# Fitting a minibinder to methionine synthase

How can a small helical protein cover exposed hydrophobic side chains while satisfying the charges and backbone groups beside them? This site on a Lachnospiraceae methionine synthase, possibly one domain of the enzyme, poses that problem to a 68-residue binder. All structures and changes in binding described here are predicted, not measured.

Target sequence: MNYQEELIKSMAQLDEENVLKYIQLMLTSGFSREAIRKYLTEGSEEVGYYFANGEYFIADLIVSGMIYQHALSLLTPPLESGDPKPIGRAVIGVVEGDIHDIGKDIVVSLLRSERFEVIDLGIDVRPQRFVYALRSYNPDIVLLSGLLASSSLSVARTMKELNADPCRKETRIFIGGQCASSQLCSQTGADGWAYDTIVTIDFCKKVIKEHHAKNK

Starting binder: SEREERRERVRELAEQMRFELDENAGRFSDRQLRYKRRAIRIVEEAVDDDERQRAVLAILRIGLSALR

Each mutant is built from and compared with the reference, the best design so far. Residues belong to the binder unless labelled as the target's.

## Mutant 1

The substitutions are p.Arg31Gln in helix 2 and p.Glu51Ile, p.Ala55Glu and p.Leu67Lys in helix 3. Arg31 hydrogen-bonds to the backbone of target Gln13 and Leu14, Leu67 rests against target Gly48 and Phe51, and the other two lack lasting contacts.

If these go ahead, the reference is predicted to remain by far the better binder. No reliable pose emerges. Shortening Arg31 or putting charge on a nonpolar patch could each be responsible.

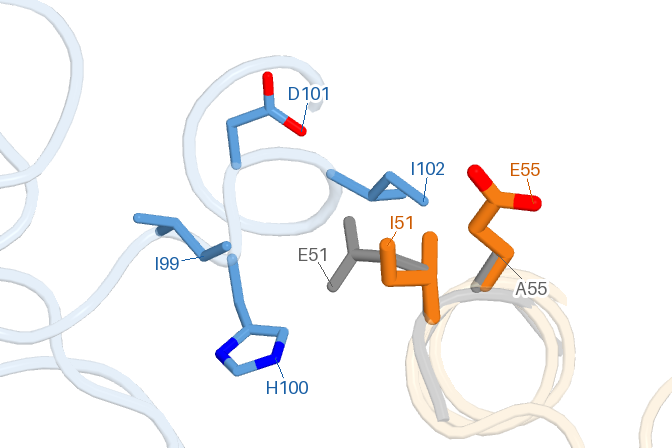
Overlay of p.Glu51Ile and p.Ala55Glu near target His100, Asp101 and Ile102, with old side chains gray, new ones orange and target residues blue. Throughout, dashed lines are the polar contacts of just the one model drawn; the text follows the consensus of the predictions, so the two can differ.

## Mutant 2

This mutant combines p.Ala39Asn in helix 2 with p.Arg54Lys, p.Val56Thr and p.Leu67Ile. Ala39 and Val56 graze target Ile62, Arg54 is free, and Leu67 meets target Gly48 and Phe51.

With these in place, predicted binding falls steeply. The pose is uncertain, but polar groups may be unwelcome beside target Ile62.

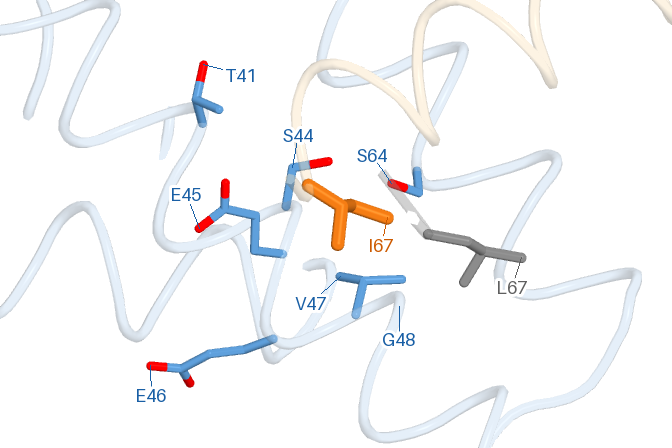
Overlay of p.Leu67Ile near target Ser44, Val47 and Gly48.

## Mutant 3

Glu44 in helix 2 has no regular partner, while Ile59 in helix 3 contacts target Ile62, Gly65 and Met66. Consider p.Glu44Arg with p.Ile59Tyr, which together improve predicted binding. Both enter the reference.

Arg44 stays free, and Tyr59 covers target Gly65 and Met66. Leu13 now reaches target Ile62 and Arg31 reaches target Asp15, although Lys36 leaves target Ala59. Glycine plausibly leaves room for a broad ring, but neither substitution is tested alone.

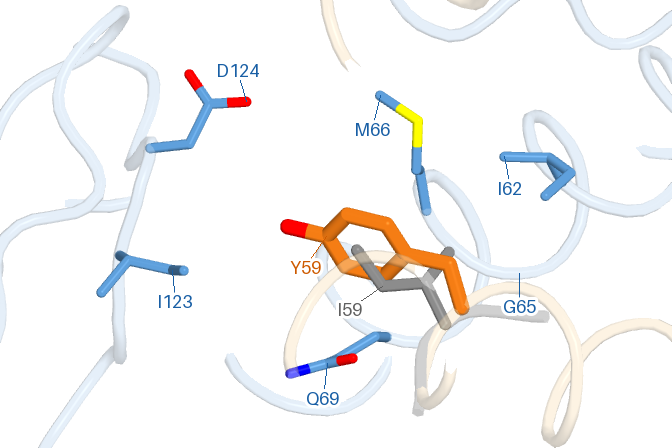
Overlay of p.Ile59Tyr near target Ile62, Gly65, Met66 and Gln69.

## Mutant 4

Next come p.Asn24Arg, p.Ala39Val, p.Ala55Arg and p.Tyr59Phe. Asn24 in helix 1 lies against target Phe57, Ala39 brushes target Val63, Ala55 is free, and Tyr59 covers target Gly65 and Met66.

The binder bearing them is expected to stick far worse than the reference. Without a dependable pose, crowding by three larger residues cannot be distinguished from loss of the tyrosine hydroxyl.

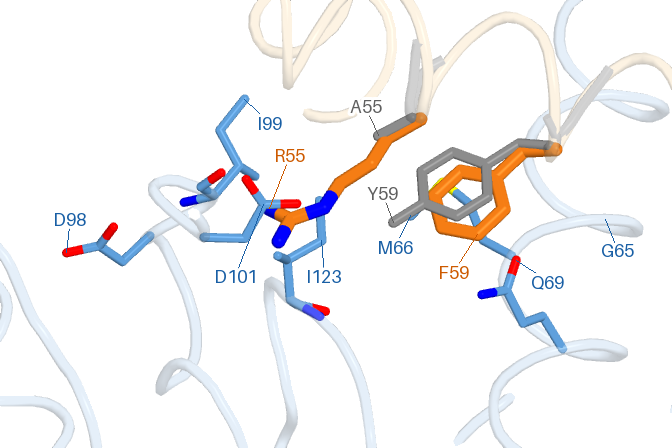
Overlay of p.Tyr59Phe and p.Ala55Arg near target Gly65, Met66, Gln69 and Asp101.

## Mutant 5

Two arginines change in p.Arg27Glu and p.Arg52Leu. Arg27 in helix 1 contacts target Phe57 and hydrogen-bonds to the backbone of target Gly54; Arg52 skims target His100.

What happens to predicted binding is that it goes down sharply. No pose is convincing. Glutamate cannot donate arginine's hydrogen bond, which may contribute.

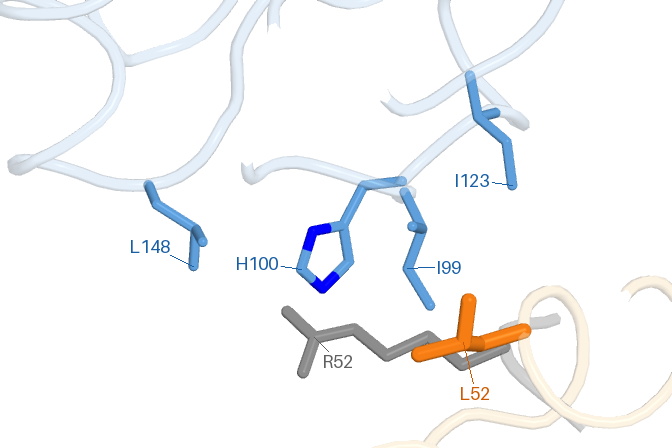
Overlay of p.Arg52Leu near target Ile99, His100 and Ile123.

## Mutant 6

Here p.Met17Ser accompanies p.Glu51Ala. Met17 in helix 1 lies against target Ala59 and Ile62, and Glu51 sits near the like-charged target Asp101.

If both go ahead, the reference is predicted to bind much better than the mutant. Ser17 only grazes target Ile58 and Ala59. The binder shifts, gaining a salt bridge from Arg38 to target Glu16 but losing hydrogen bonds from Arg31 and Tyr35. Lost hydrophobic bulk probably outweighs any relief of repulsion.

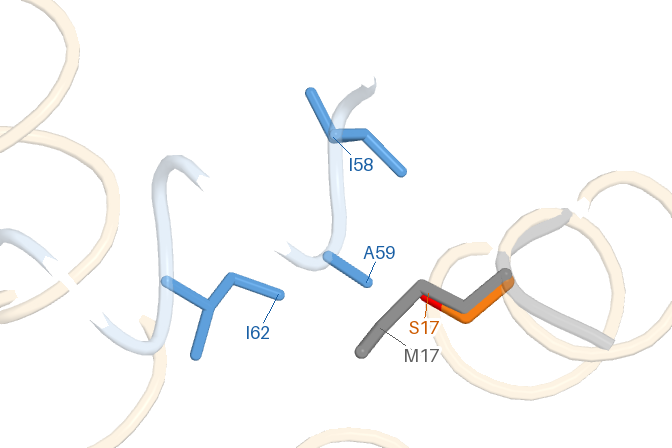
Overlay of p.Met17Ser near target Ile58, Ala59 and Ile62.

## Mutant 7

The pair p.Met17Leu and p.Ile62Ala alters Met17, on target Ala59 and Ile62, and the binder's own Ile62 in helix 3, on target Gly65 and Tyr68.

With both in place, modelled binding falls a long way. The pose shifts. Leu17 keeps methionine's partners and adds target Ile58, whereas Ala62 loses target Tyr68, making the truncation the likelier cause.

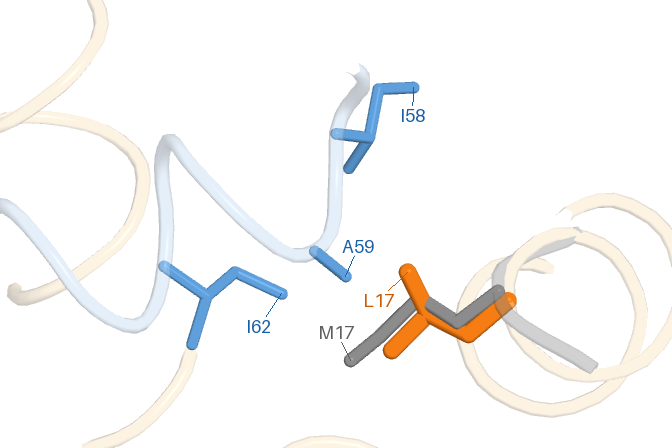
Overlay of p.Met17Leu near target Ile58, Ala59 and Ile62.

## Mutant 8

Glu20 in helix 1 contacts target Phe57 and Ile58, hydrogen-bonding to the latter's backbone. Phe28, in the following loop, also meets target Phe57. Consider p.Glu20Val with p.Phe28Leu, which greatly worsen predicted binding.

The pose is unresolved, but valine cannot make that hydrogen bond and leucine offers no aromatic face.

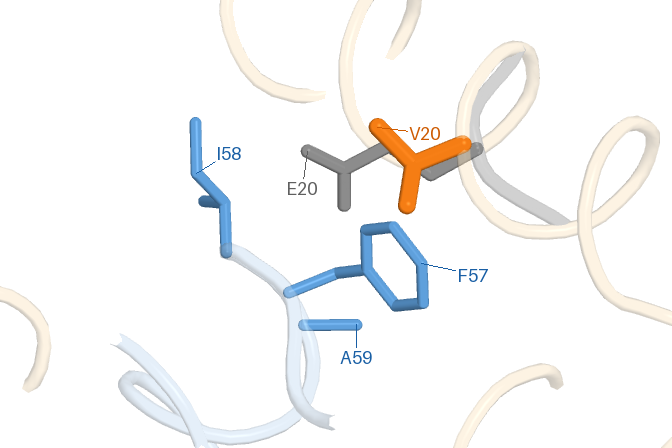
Overlay of p.Glu20Val near target Phe57, Ile58 and Ala59.

## Mutant 9

Two rings are replaced in p.Phe28Val and p.Tyr35Met. Phe28 meets target Phe57, while Tyr35 in helix 2 contacts target Leu14 and Val63 and hydrogen-bonds to target Asp60.

The binder bearing both is predicted to stick much worse than the reference. In a shifted pose, Val28 loses contact and Met35 keeps only target Val63. Reduced packing and the missing hydroxyl probably both matter.

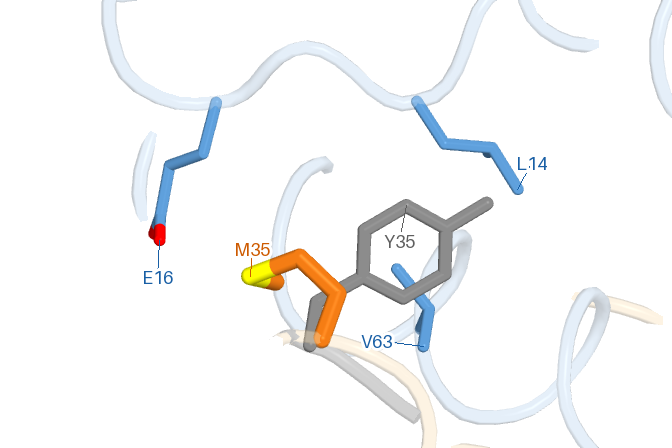
Overlay of p.Tyr35Met near target Leu14, Glu16 and Val63.

## Mutant 10

Helix 3 receives p.Glu51Tyr and p.Arg52Gln. Glu51 lies near target Asp101, and Arg52 brushes target His100.

What happens to predicted binding is that it stays about level, so the reference is retained. The pose moves and neither new residue finds a lasting partner, suggesting that these positions contribute little here.

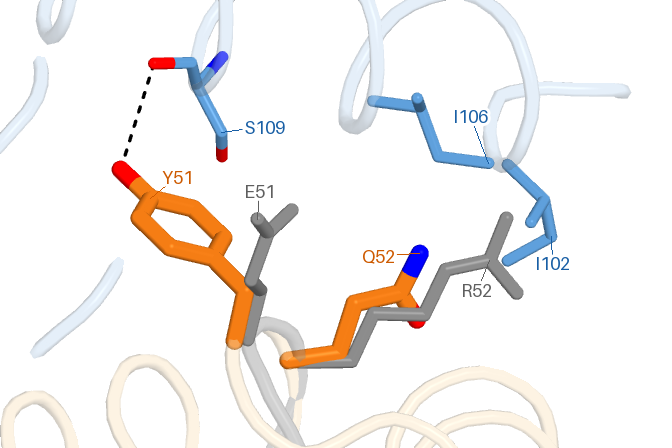
Overlay of p.Glu51Tyr and p.Arg52Gln near target Ile102, Ile106 and Ser109.

## Mutant 11

In p.Phe28Met and p.Arg38Asp, the old residues are Phe28, against target Phe57, and Arg38 in helix 2, just reaching target Met66.

If these go ahead, the reference is expected to be the better binder. Neither replacement holds a contact, although a shift brings Tyr59 onto target Ile62 and Arg61 onto target Ile102. Losing the Phe28 ring seems the larger cost.

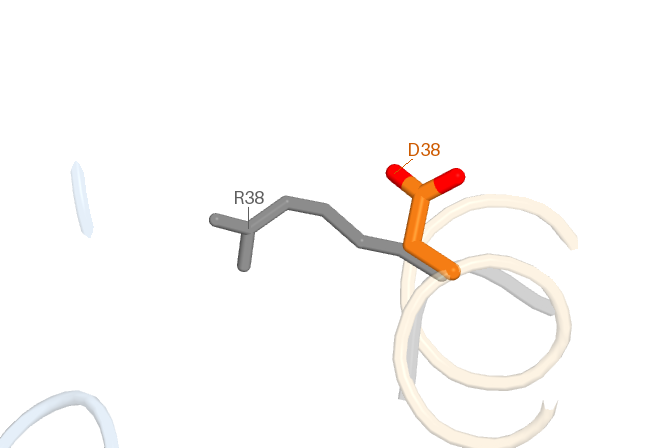
Overlay of p.Arg38Asp, with no target residue near enough to draw.

## Mutant 12

This mutant carries p.Glu20Asp, p.Phe28Leu, p.Glu51Val and p.Arg52Lys. Glu20 and Phe28 engage the target's Phe57–Ile58 segment, while Glu51 and Arg52 lie near target Asp101 and His100.

With all four in place, predicted binding drops heavily. Asp20 keeps target Phe57 but loses the backbone hydrogen bond, presumably for lack of reach. Leu28 and Lys52 hold no contacts, and Val51 only skims target Ile102.

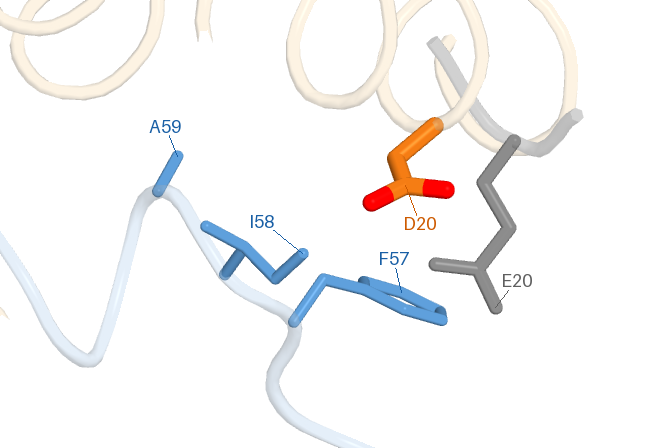
Close-up of p.Glu20Asp near target Phe57, Ile58 and Ala59.

## Mutant 13

Arg38 and Val56 graze target Met66 and Ile62 respectively, loop residue Asp49 is free, and Tyr59 covers target Gly65 and Met66. Consider p.Arg38Pro, p.Asp49Glu, p.Val56Thr and p.Tyr59His, which together severely weaken predicted binding.

No trustworthy pose results. Proline may disrupt helix 2, and the replacements at 56 and 59 bring more polarity to a nonpolar surface.

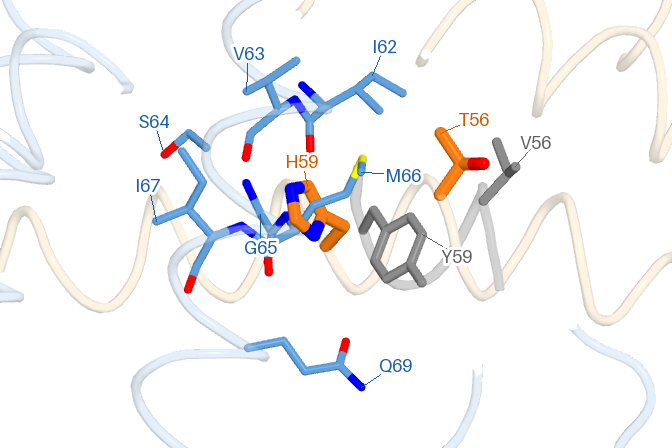
Overlay of p.Tyr59His and p.Val56Thr near target Ile62, Gly65 and Met66.

## Mutant 14

Both p.Ala55Ser and p.Leu60Thr add hydroxyls to helix 3. Ala55 has no partner, whereas Leu60 presses against target Ile62.

The binder bearing them is predicted to stick far worse than the reference. Ser55 remains free and Thr60 hardly reaches target Ile62, although Tyr59 gains that contact as the pose shifts. Threonine is probably too small and polar here.

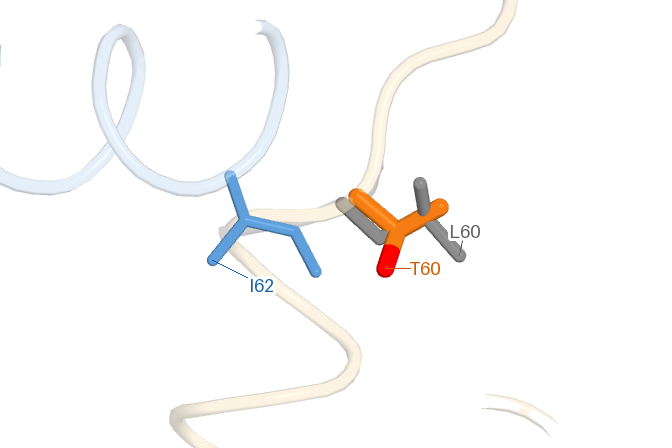
Overlay of p.Leu60Thr near target Ile62.

## Mutant 15

The substitutions are p.Arg38Asp, p.Ala55Thr, p.Ala58Arg and p.Leu60Tyr. Arg38 brushes target Met66, both alanines are free, and Leu60 contacts target Ile62.

What happens to predicted binding is that it goes up, and all four enter the reference. In an adjusted pose, Tyr60 lies against target Ile62, Arg58 grazes target Gln69, and Asp38 and Thr55 are free. The larger ring may cover the isoleucine better, though its effect is not isolated. Tolerance of Asp38 here also points toward p.Phe28Met as the problem in mutant 11.

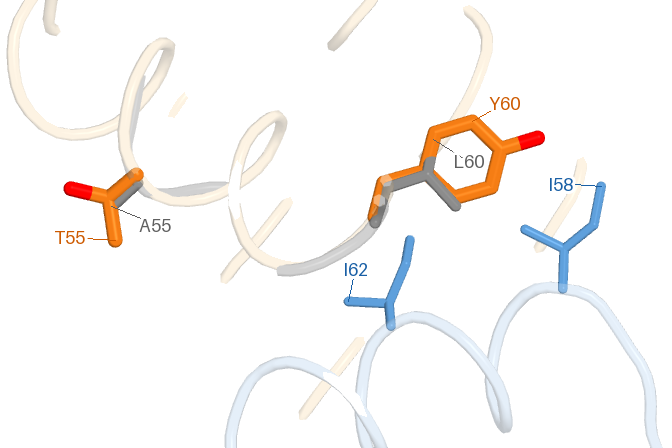
Overlay of p.Leu60Tyr and p.Ala55Thr near target Ile58 and Ile62.

## Mutant 16

Alanines are introduced by p.Met17Ala and p.Arg61Ala. Met17 contacts target Ala59 and Ile62, while Arg61 in helix 3 has no consistent partner.

If both go ahead, the reference is predicted to stay far ahead. The mutant has no reliable pose. As with serine, a small residue at 17 probably leaves hydrophobic surface uncovered.

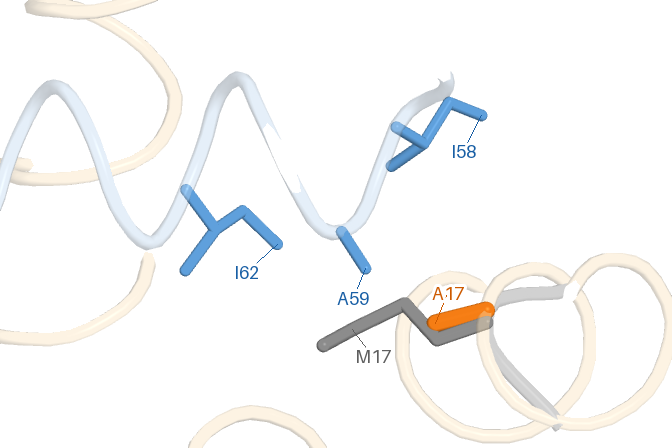
Overlay of p.Met17Ala near target Ile58, Ala59 and Ile62.

## Mutant 17

Helix 3 takes p.Glu51Asp, p.Tyr59Leu, p.Tyr60Leu and p.Ala66Leu. Glu51 now forms a salt bridge with target Lys209. Tyr59 covers target Gly65, Met66 and Gln69, Tyr60 meets target Ile62, and Ala66 meets target Ser44.

With these in place, computed binding falls steeply. Leu60 adds target Leu61 and Leu66 adds target Tyr68. However, Leu59 keeps only target Met66, the salt bridge disappears, and Glu20 loses a backbone hydrogen bond to target Ala59. These losses apparently outweigh the new packing.

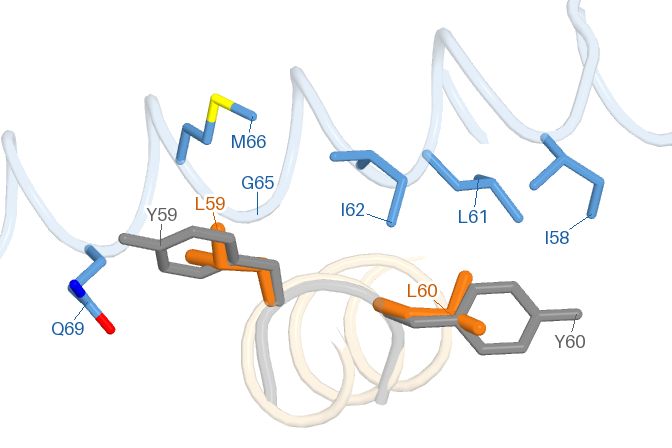
Overlay of p.Tyr59Leu and p.Tyr60Leu near target Leu61, Ile62, Gly65 and Met66.

## What the target wants

The best design is mutant 15, which retains the substitutions of mutant 3. It has a confidently modelled interface and is predicted to bind far better than the starting binder.

Final binder: SEREERRERVRELAEQMRFELDENAGRFSDRQLRYKRDAIRIVREAVDDDERQRTVLRYYRIGLSALR

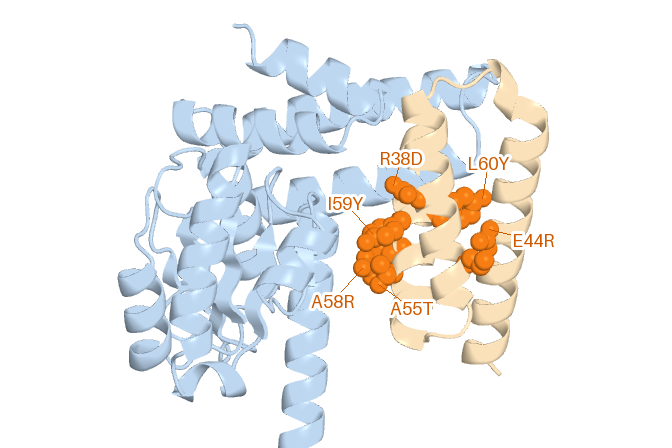
The final complex, with the target pale blue, the binder pale orange and side chains that differ from the start as orange spheres.

The predictions favor a hydrophobic center with polar anchors, although every position was changed alongside others. Target Ile62 is best surrounded by bulky side chains such as Met17 and Tyr60. Tyr59 suits the surface over target Gly65 and Met66, Phe28 suits target Phe57, and the binder's Ile62 and Leu67 extend the packing to target Tyr68 and Phe51.

Among polar groups, the models favor keeping Glu20 and Arg31, long enough to reach the target backbone, along with Arg27 beside target Phe57, and Tyr35 and Lys36 at target Asp60. Glu51 and Arg52 form salt bridges with target Lys209 and Asp202, though both were replaceable in an earlier pose. The predictions argue against small or polar replacements in the hydrophobic center, shortened anchors and removal of the interface's aromatic rings.